The target is a bacterial DUF5678 domain-containing protein.

Target sequence: MTDEEALEKNLTLSFEFSLYLMEHPEFASKIPDRSRIVLLPGDDPELARTNQEIADKAKRFDDEPDRPVVFVTFDRLLPAHSRIERPRLTTPPEIRSAA

Starting binder: MSLNESAREAFQKLLKEGKAEKIYEAFREVETVEELKKFLEELREKYGLSRDEAIAILMGFAFFLDVKGDSKGAKRHRELLKKLQ

Here is the predicted structure of the unmutated complex.
């Protein structure tokens, strides 16, 4: 995975997680102040490994040795809504009467 | 369309056009509430964003500071954004 690919994916993950926290204040309240947040997507193990490596590097230069580290795991991002409902592939269109 | 859906569309457009990283880097340099107010106004005018859309996008960038390992910067920027709200 290139650095540019990881950047774009993490910008998206960070944005989506921030929306989740705005919608779920009780979940947000469980995250200690000043925590380092490590996002671990379950459907993208290469990105999850990259994010762990970023967190490990940040720890080496961290001036706060007792900083809480929070690992946020999730299965996947839900797909964005599509306005198309029930698309079909046809050649030509098949029309069936209700039985 | 909900605020989150419109903010998501606006963010994806900025990302697709290659603008998101540049805006993020400029946002990192904002240090005061007055600087943030000016930055927000310029961002909204340049990209045609509502105030709430722009704030949602900037909140995402504040969290991206956490992902990059800069938890102090992330907290400072989130606190600045709260003072606007």
């Amino acid at each position: 995975m290139t650095d540019e690919e990881a950047l774009e994916k993490n910008l998206t993950l960070s944005f989506e997680f921030s929306l989740y926290l705005m919608e779920h204040p009780e979940f947000a309240s469980k995250i200690p102040d000043r925590s380092r947040i490590v996002l671990l997507p379950g459907d993208d193990p290469e990105l999850a490994r990259t994010n762990q490596e970023i967190a490990d590097k940040a720890k080496r230069f961290d001036d706060e040795p007792d900083r809480p580290v929070v690992f946020v795991t999730f299965d996947r991002l839900l797909p964005a809504h599509s306005r198309i409902e029930r698309p079909r592939l046809t050649t030509p269109p098949e029309i069936r009467s209700a039985a | 369309m909900s605020l989150n859906e419109s903010a998501r569309e606006a963010f994806q457009k900025l990302l697709k056009e290659g603008k998101a990283e540049k805006i993020y880097e400029a946002f990192r340099e904002v240090e005061t509430v007055e600087e943030l107010k000016k930055f927000l106004e310029e961002l909204r005018e340049k990209y045609g964003l509502s105030r709430d859309e722009a704030i949602a996008i900037l909140m995402g960038f504040a969290f991206f500071l956490d992902v990059k390992g800069d938890s102090k910067g992330a907290k400072r920027h989130r606190e600045l954004l709260k003072k606007l709200q």

All structures and binding effects here are computed predictions, which only experiments could confirm.

Round 1 makes the mutation A20->V in the binder's second helix, and predicted affinity rises sharply. The alanine only grazes the target's L11, whereas valine rests against it. The larger hydrophobic side chain probably fills spare room beside that leucine. Elsewhere a few contacts are lost, but the binder's Y24 also reaches L11, its I57 meets target F15, and its R8 gains a salt bridge to target E23. The valine version becomes the working design.

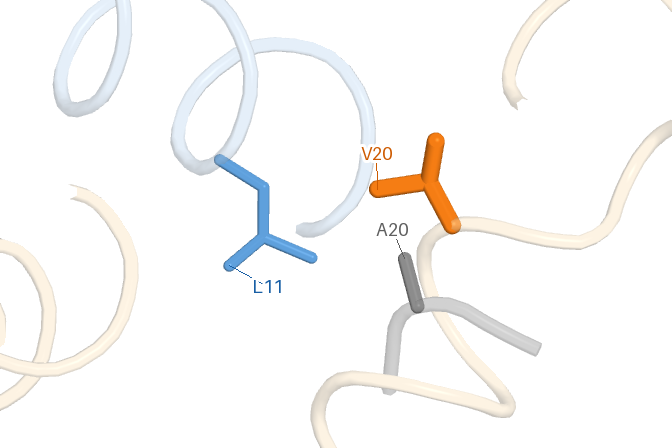
A20->V beside target L11, with the old side chain in gray, the new one in orange and target residues in blue. Throughout, dashed lines are the polar contacts of just the one model drawn; only those that persist from model to model count as bonds in the text.

In round 2, G60->L in the fourth helix is predicted to bind far worse. The glycine lies close to target S14, F15 and S18, and with leucine there the complex has no reliable modelled arrangement. A likely explanation is that the two helices sit too close here to admit a bulky side chain. G60 stays.

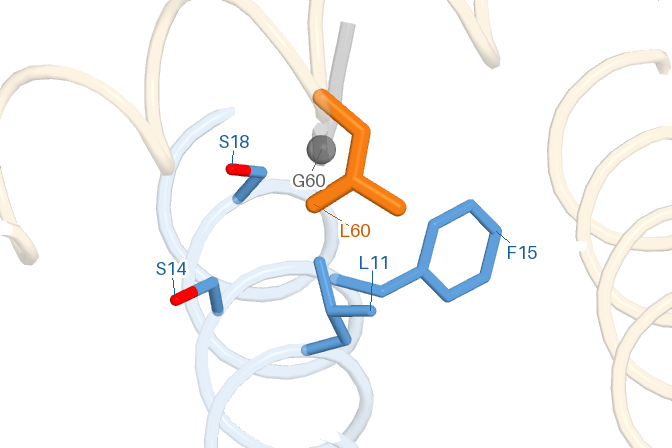
G60->L with target L11, S14, F15 and S18.

Round 3 tries S71->Y in the fifth helix, which is predicted to boost binding. Serine makes only a glancing contact with target R67. Tyrosine lies against both R67 and the target's R36, and forms a hydrogen bond with R36. It seems well suited to this patch, offering a flat ring for the long arginine side chains along with a polar hydroxyl. Y71 joins the working design.

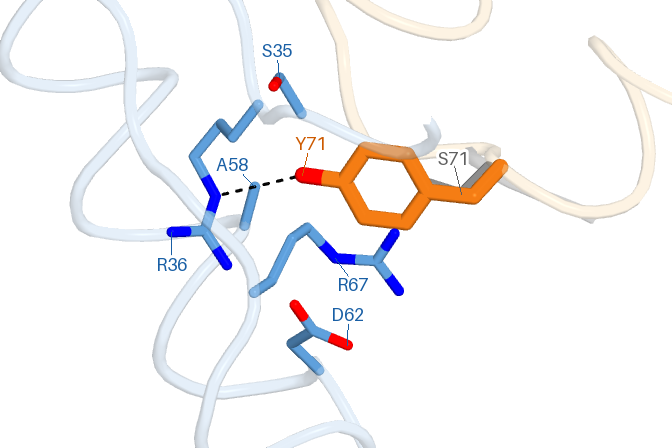
S71->Y with target S35, R36, A58, D62 and R67.

With F11->I in the first helix, round 4 gives what is expected to be a much weaker binder. The phenylalanine sits against target T12 and F15, while the isoleucine variant cannot be placed on the target with confidence. Hydrophobicity alone appears insufficient, perhaps because a shorter, branched side chain cannot replace a broad ring. F11 is retained.

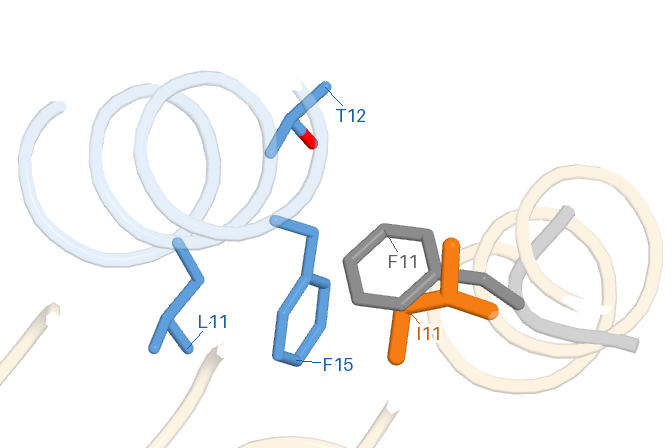
F11->I with target L11, T12 and F15.

Round 5 brings L15->K, also in the first helix, and predicted affinity hardly moves. Leucine leans on the target's E8. Lysine could in principle pair with that acid, but it forms no salt bridge and merely brushes target T12. The working design keeps its leucine.

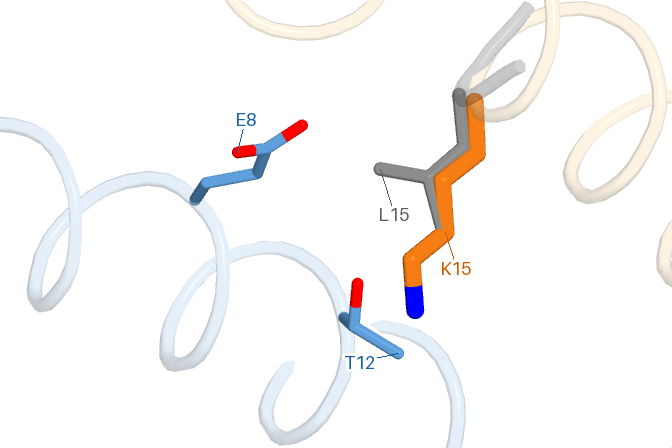
L15->K with target E8 and T12.

F64->A, in round 6, ranks worse. From the fourth helix, the phenylalanine covers target L7, N10, L11 and S14, while alanine keeps only faint contact with L11 and S14. Removing the ring probably leaves this partly hydrophobic surface poorly covered. The salt bridge from binder R8 to target E23 also disappears, and the mutation is dropped.

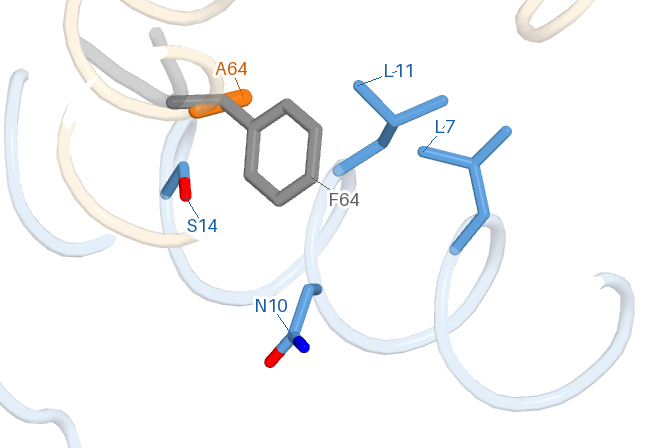
F64->A with target L7, N10, L11 and S14.

Round 7 moves one position back with F63->L, and the design is predicted to bind better. Both side chains contact target S14 and F17, but leucine trades the target's I37 for S18. The binder's V67 now settles against target I37 and L39, although its F64 loses touch with S14. The smaller residue may let this stretch of helix fit more comfortably. L63 is carried forward.

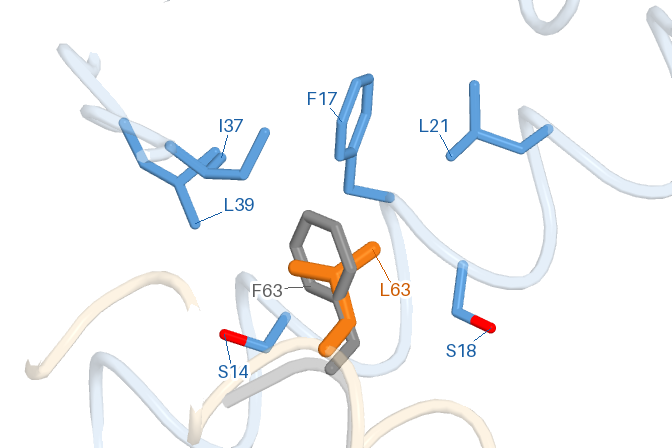
F63->L with target S14, F17, S18, L21, I37 and L39.

Round 8 reverses a charge in the second helix with E25->R, leaving predicted binding about the same. Either residue only skims target L7, which suggests that charge matters little at this peripheral spot. Binder Y24 gains a contact with L7 to no clear benefit, and E25 remains.

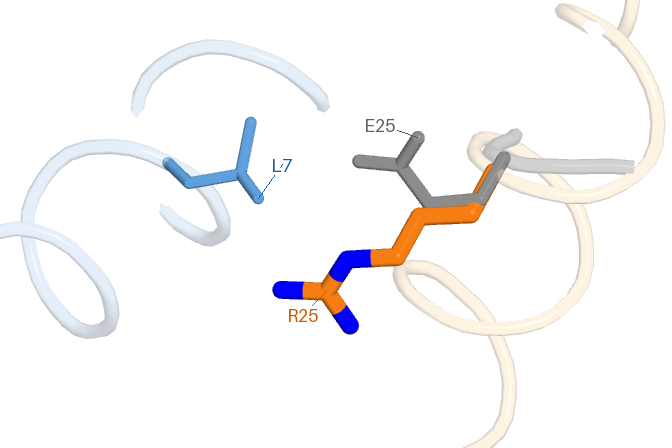
E25->R beside target L7.

In round 9, N4->P near the start of the first helix ranks about level with the working design. Asparagine touches target L19 and E23 and hydrogen bonds to E23. Proline keeps only the contact with E23, so the hydrogen bond seems dispensable. Proline is also often tolerated in a helix's first turn. The mutation is not adopted.

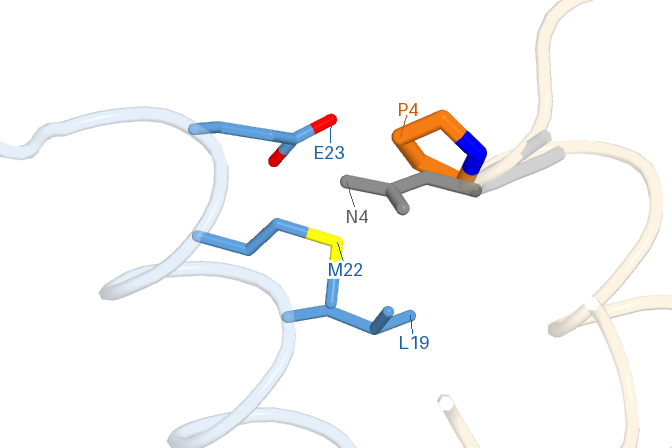
N4->P with target L19, M22 and E23.

Round 10 tests G60->A, and predicted affinity falls steeply. The new methyl group presses against target F15, but the binder's A7 and I57 both lose their contacts with that ring, and its V67 loses target I37. Together with the leucine result, this suggests that even a small side chain at position 60 crowds out the surrounding packing. The glycine is kept.

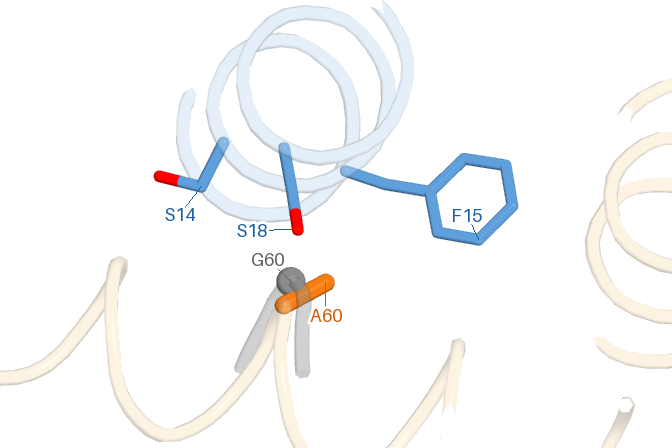
G60->A with target S14, F15 and S18.

F11->E follows in round 11 and is predicted to diminish binding greatly. Glutamate still reaches target F15 but no longer T12. Some new contacts appear elsewhere, while binder A7, L15 and Y24 lose their hold on target F15, E8 and L11, respectively. A charge is probably costly in this hydrophobic setting, and the isoleucine and glutamate results both point to a need for the ring. F11 stays in place.

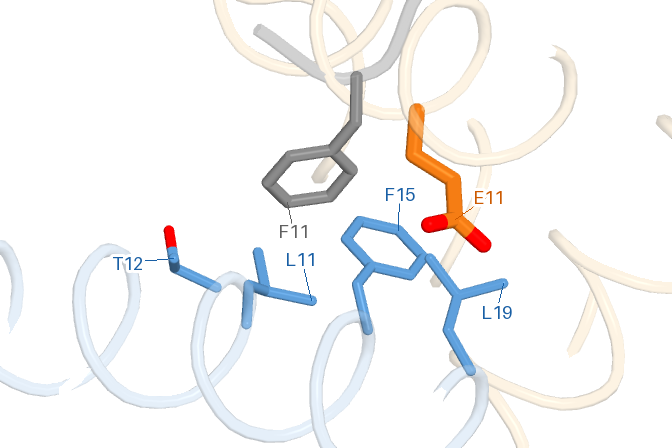
F11->E with target L11, T12, F15 and L19.

Round 12 introduces N4->L, with no real change in predicted affinity. Like proline, leucine touches target E23 while giving up the hydrogen bond and the contact with target L19. This position looks tolerant of quite different side chains, and the working design continues with asparagine.

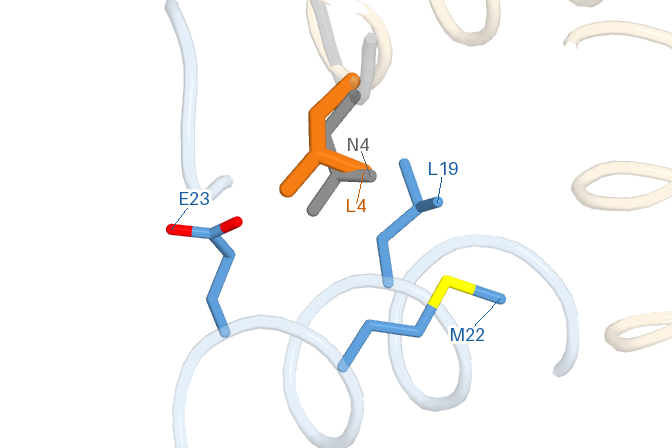
N4->L with target L19, M22 and E23.

In round 13, L63->P ranks far worse. Proline stays in contact with target S14 and S18 but loses F17, and the binder's A7 and I57 come away from target F15. Because proline cannot donate a backbone hydrogen bond, it may distort the fourth helix, which carries much of the interface. The leucine is retained.

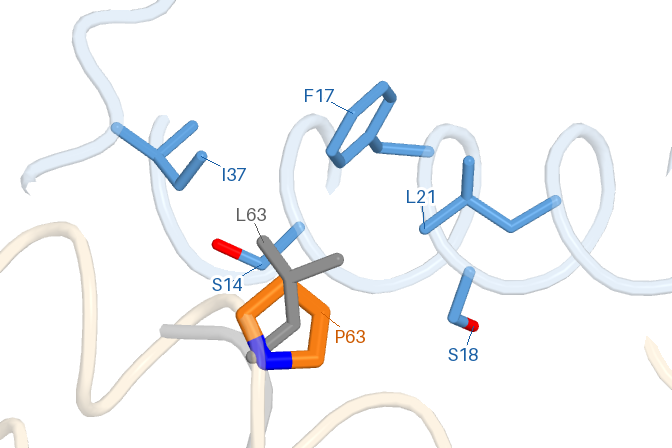
L63->P with target S14, F17, S18, L21 and I37.

Round 14 removes a charge from the first helix with E9->Q, and the design is expected to bind about as well as before. Glutamate has only a marginal contact with target R83, and glutamine has no consistent partner on the target. Any attraction between the opposite charges apparently adds little. The working design is unchanged.

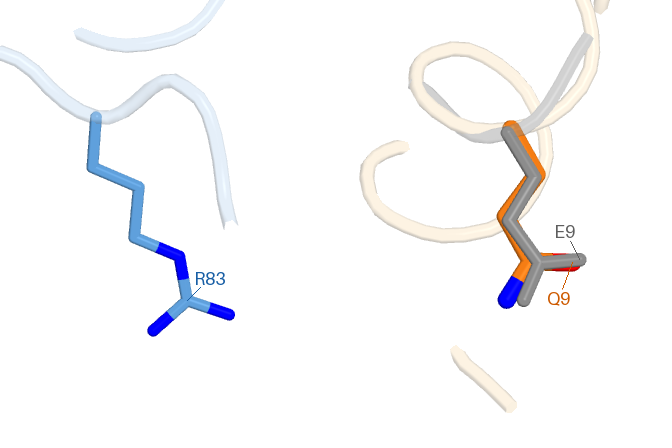
E9->Q near target R83.

K68->F, in round 15, is expected to make a much weaker binder. Lysine, in the fourth helix, sits at the fringe of target I54 and A58, while phenylalanine makes fuller contact with target N10, N51 and I54. However, binder V67 loses target L39, binder A7 loses target F15, and binder E21 ends up near the like-charged target E4. The ring may gain its contacts by pushing the binder out of a better position. It is discarded.

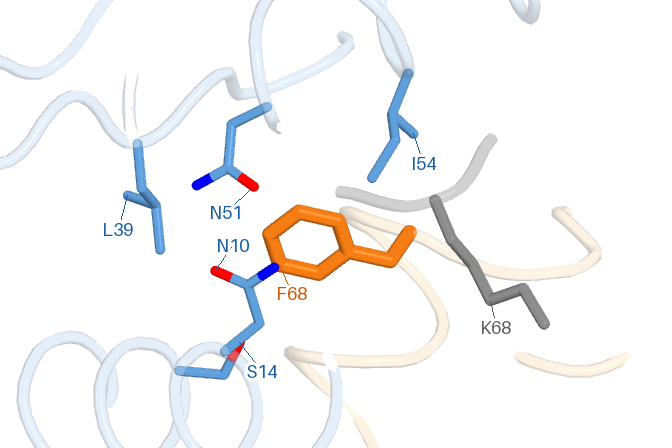
K68->F with target N10, S14, L39, N51 and I54.

Round 16 tries L63->E, which is predicted to bind worse. Glutamate keeps the contacts with target S14 and F17 but loses S18, and binder A7 slips off target F15. A carboxylate is probably a poor partner for the ring of F17. The drop is smaller than with proline, perhaps because glutamate is compatible with a helix. L63 stays.

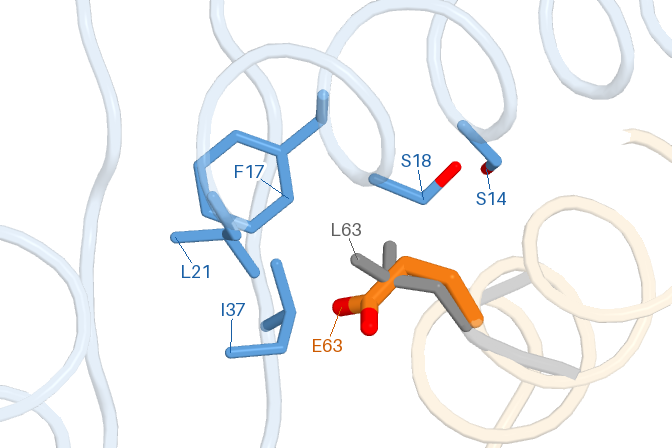
L63->E with target S14, F17, S18, L21 and I37.

With M59->L in the fourth helix, round 17 leaves predicted affinity essentially unchanged. Methionine lightly touches target S18, whereas leucine rests against target M22. The contacts do not explain why this new hydrophobic pairing brings no gain, and the mutation is left out.

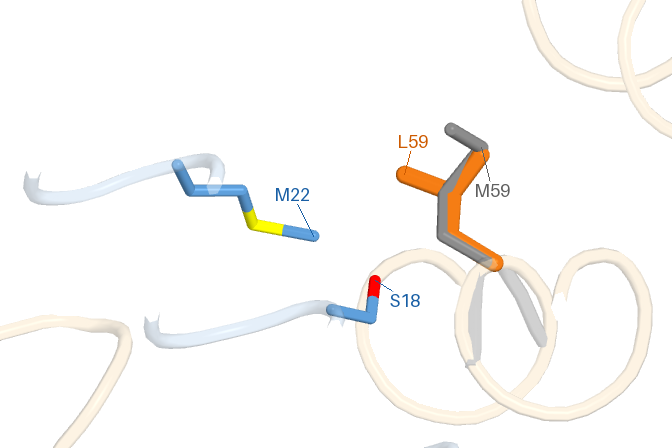
M59->L with target S18 and M22.

The best design overall is the one from round 7, which combines A20->V, S71->Y and F63->L. It is predicted to bind far better than the starting binder, and its interface is modelled with confidence.

Final binder: MSLNESAREAFQKLLKEGKVEKIYEAFREVETVEELKKFLEELREKYGLSRDEAIAILMGFALFLDVKGDYKGAKRHRELLKKLQ

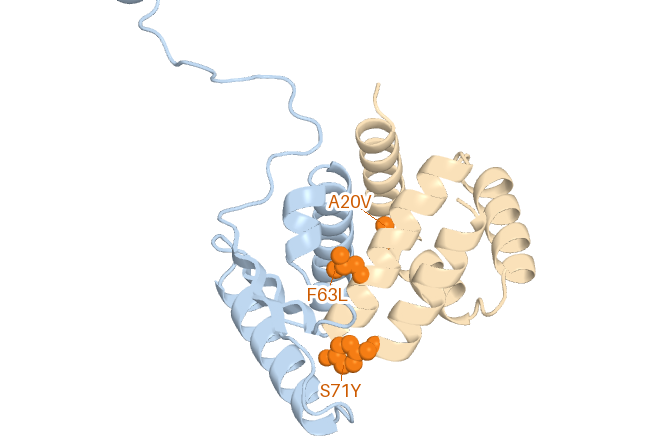
The final complex, with the target in pale blue, the binder in pale orange and the side chains that differ from the start as orange spheres.

The predictions favor a binder that fits closely around the target's first helix, especially L7, L11, F15 and F17. On the binder, that means aromatic rings at 11 and 64, valine at 20 to meet target L11, and leucine at 63 against target S14, F17 and S18. Glycine at 60 appears to make room for this close approach. Binder A7, Y24, I57, F61 and V67 supply supporting hydrophobic contacts, R8 forms a salt bridge with target E16, and tyrosine at 71 extends the interface to target R36, D62 and R67.

The predictions argue against adding a side chain at binder position 60, giving up the ring at 11 or 64, placing glutamate or proline at 63, and putting phenylalanine at 68. The substitutions tried at 4, 9, 15, 25 and 59 make little difference. Extra contacts appear to help only when the packing around them survives, particularly at the target's F15.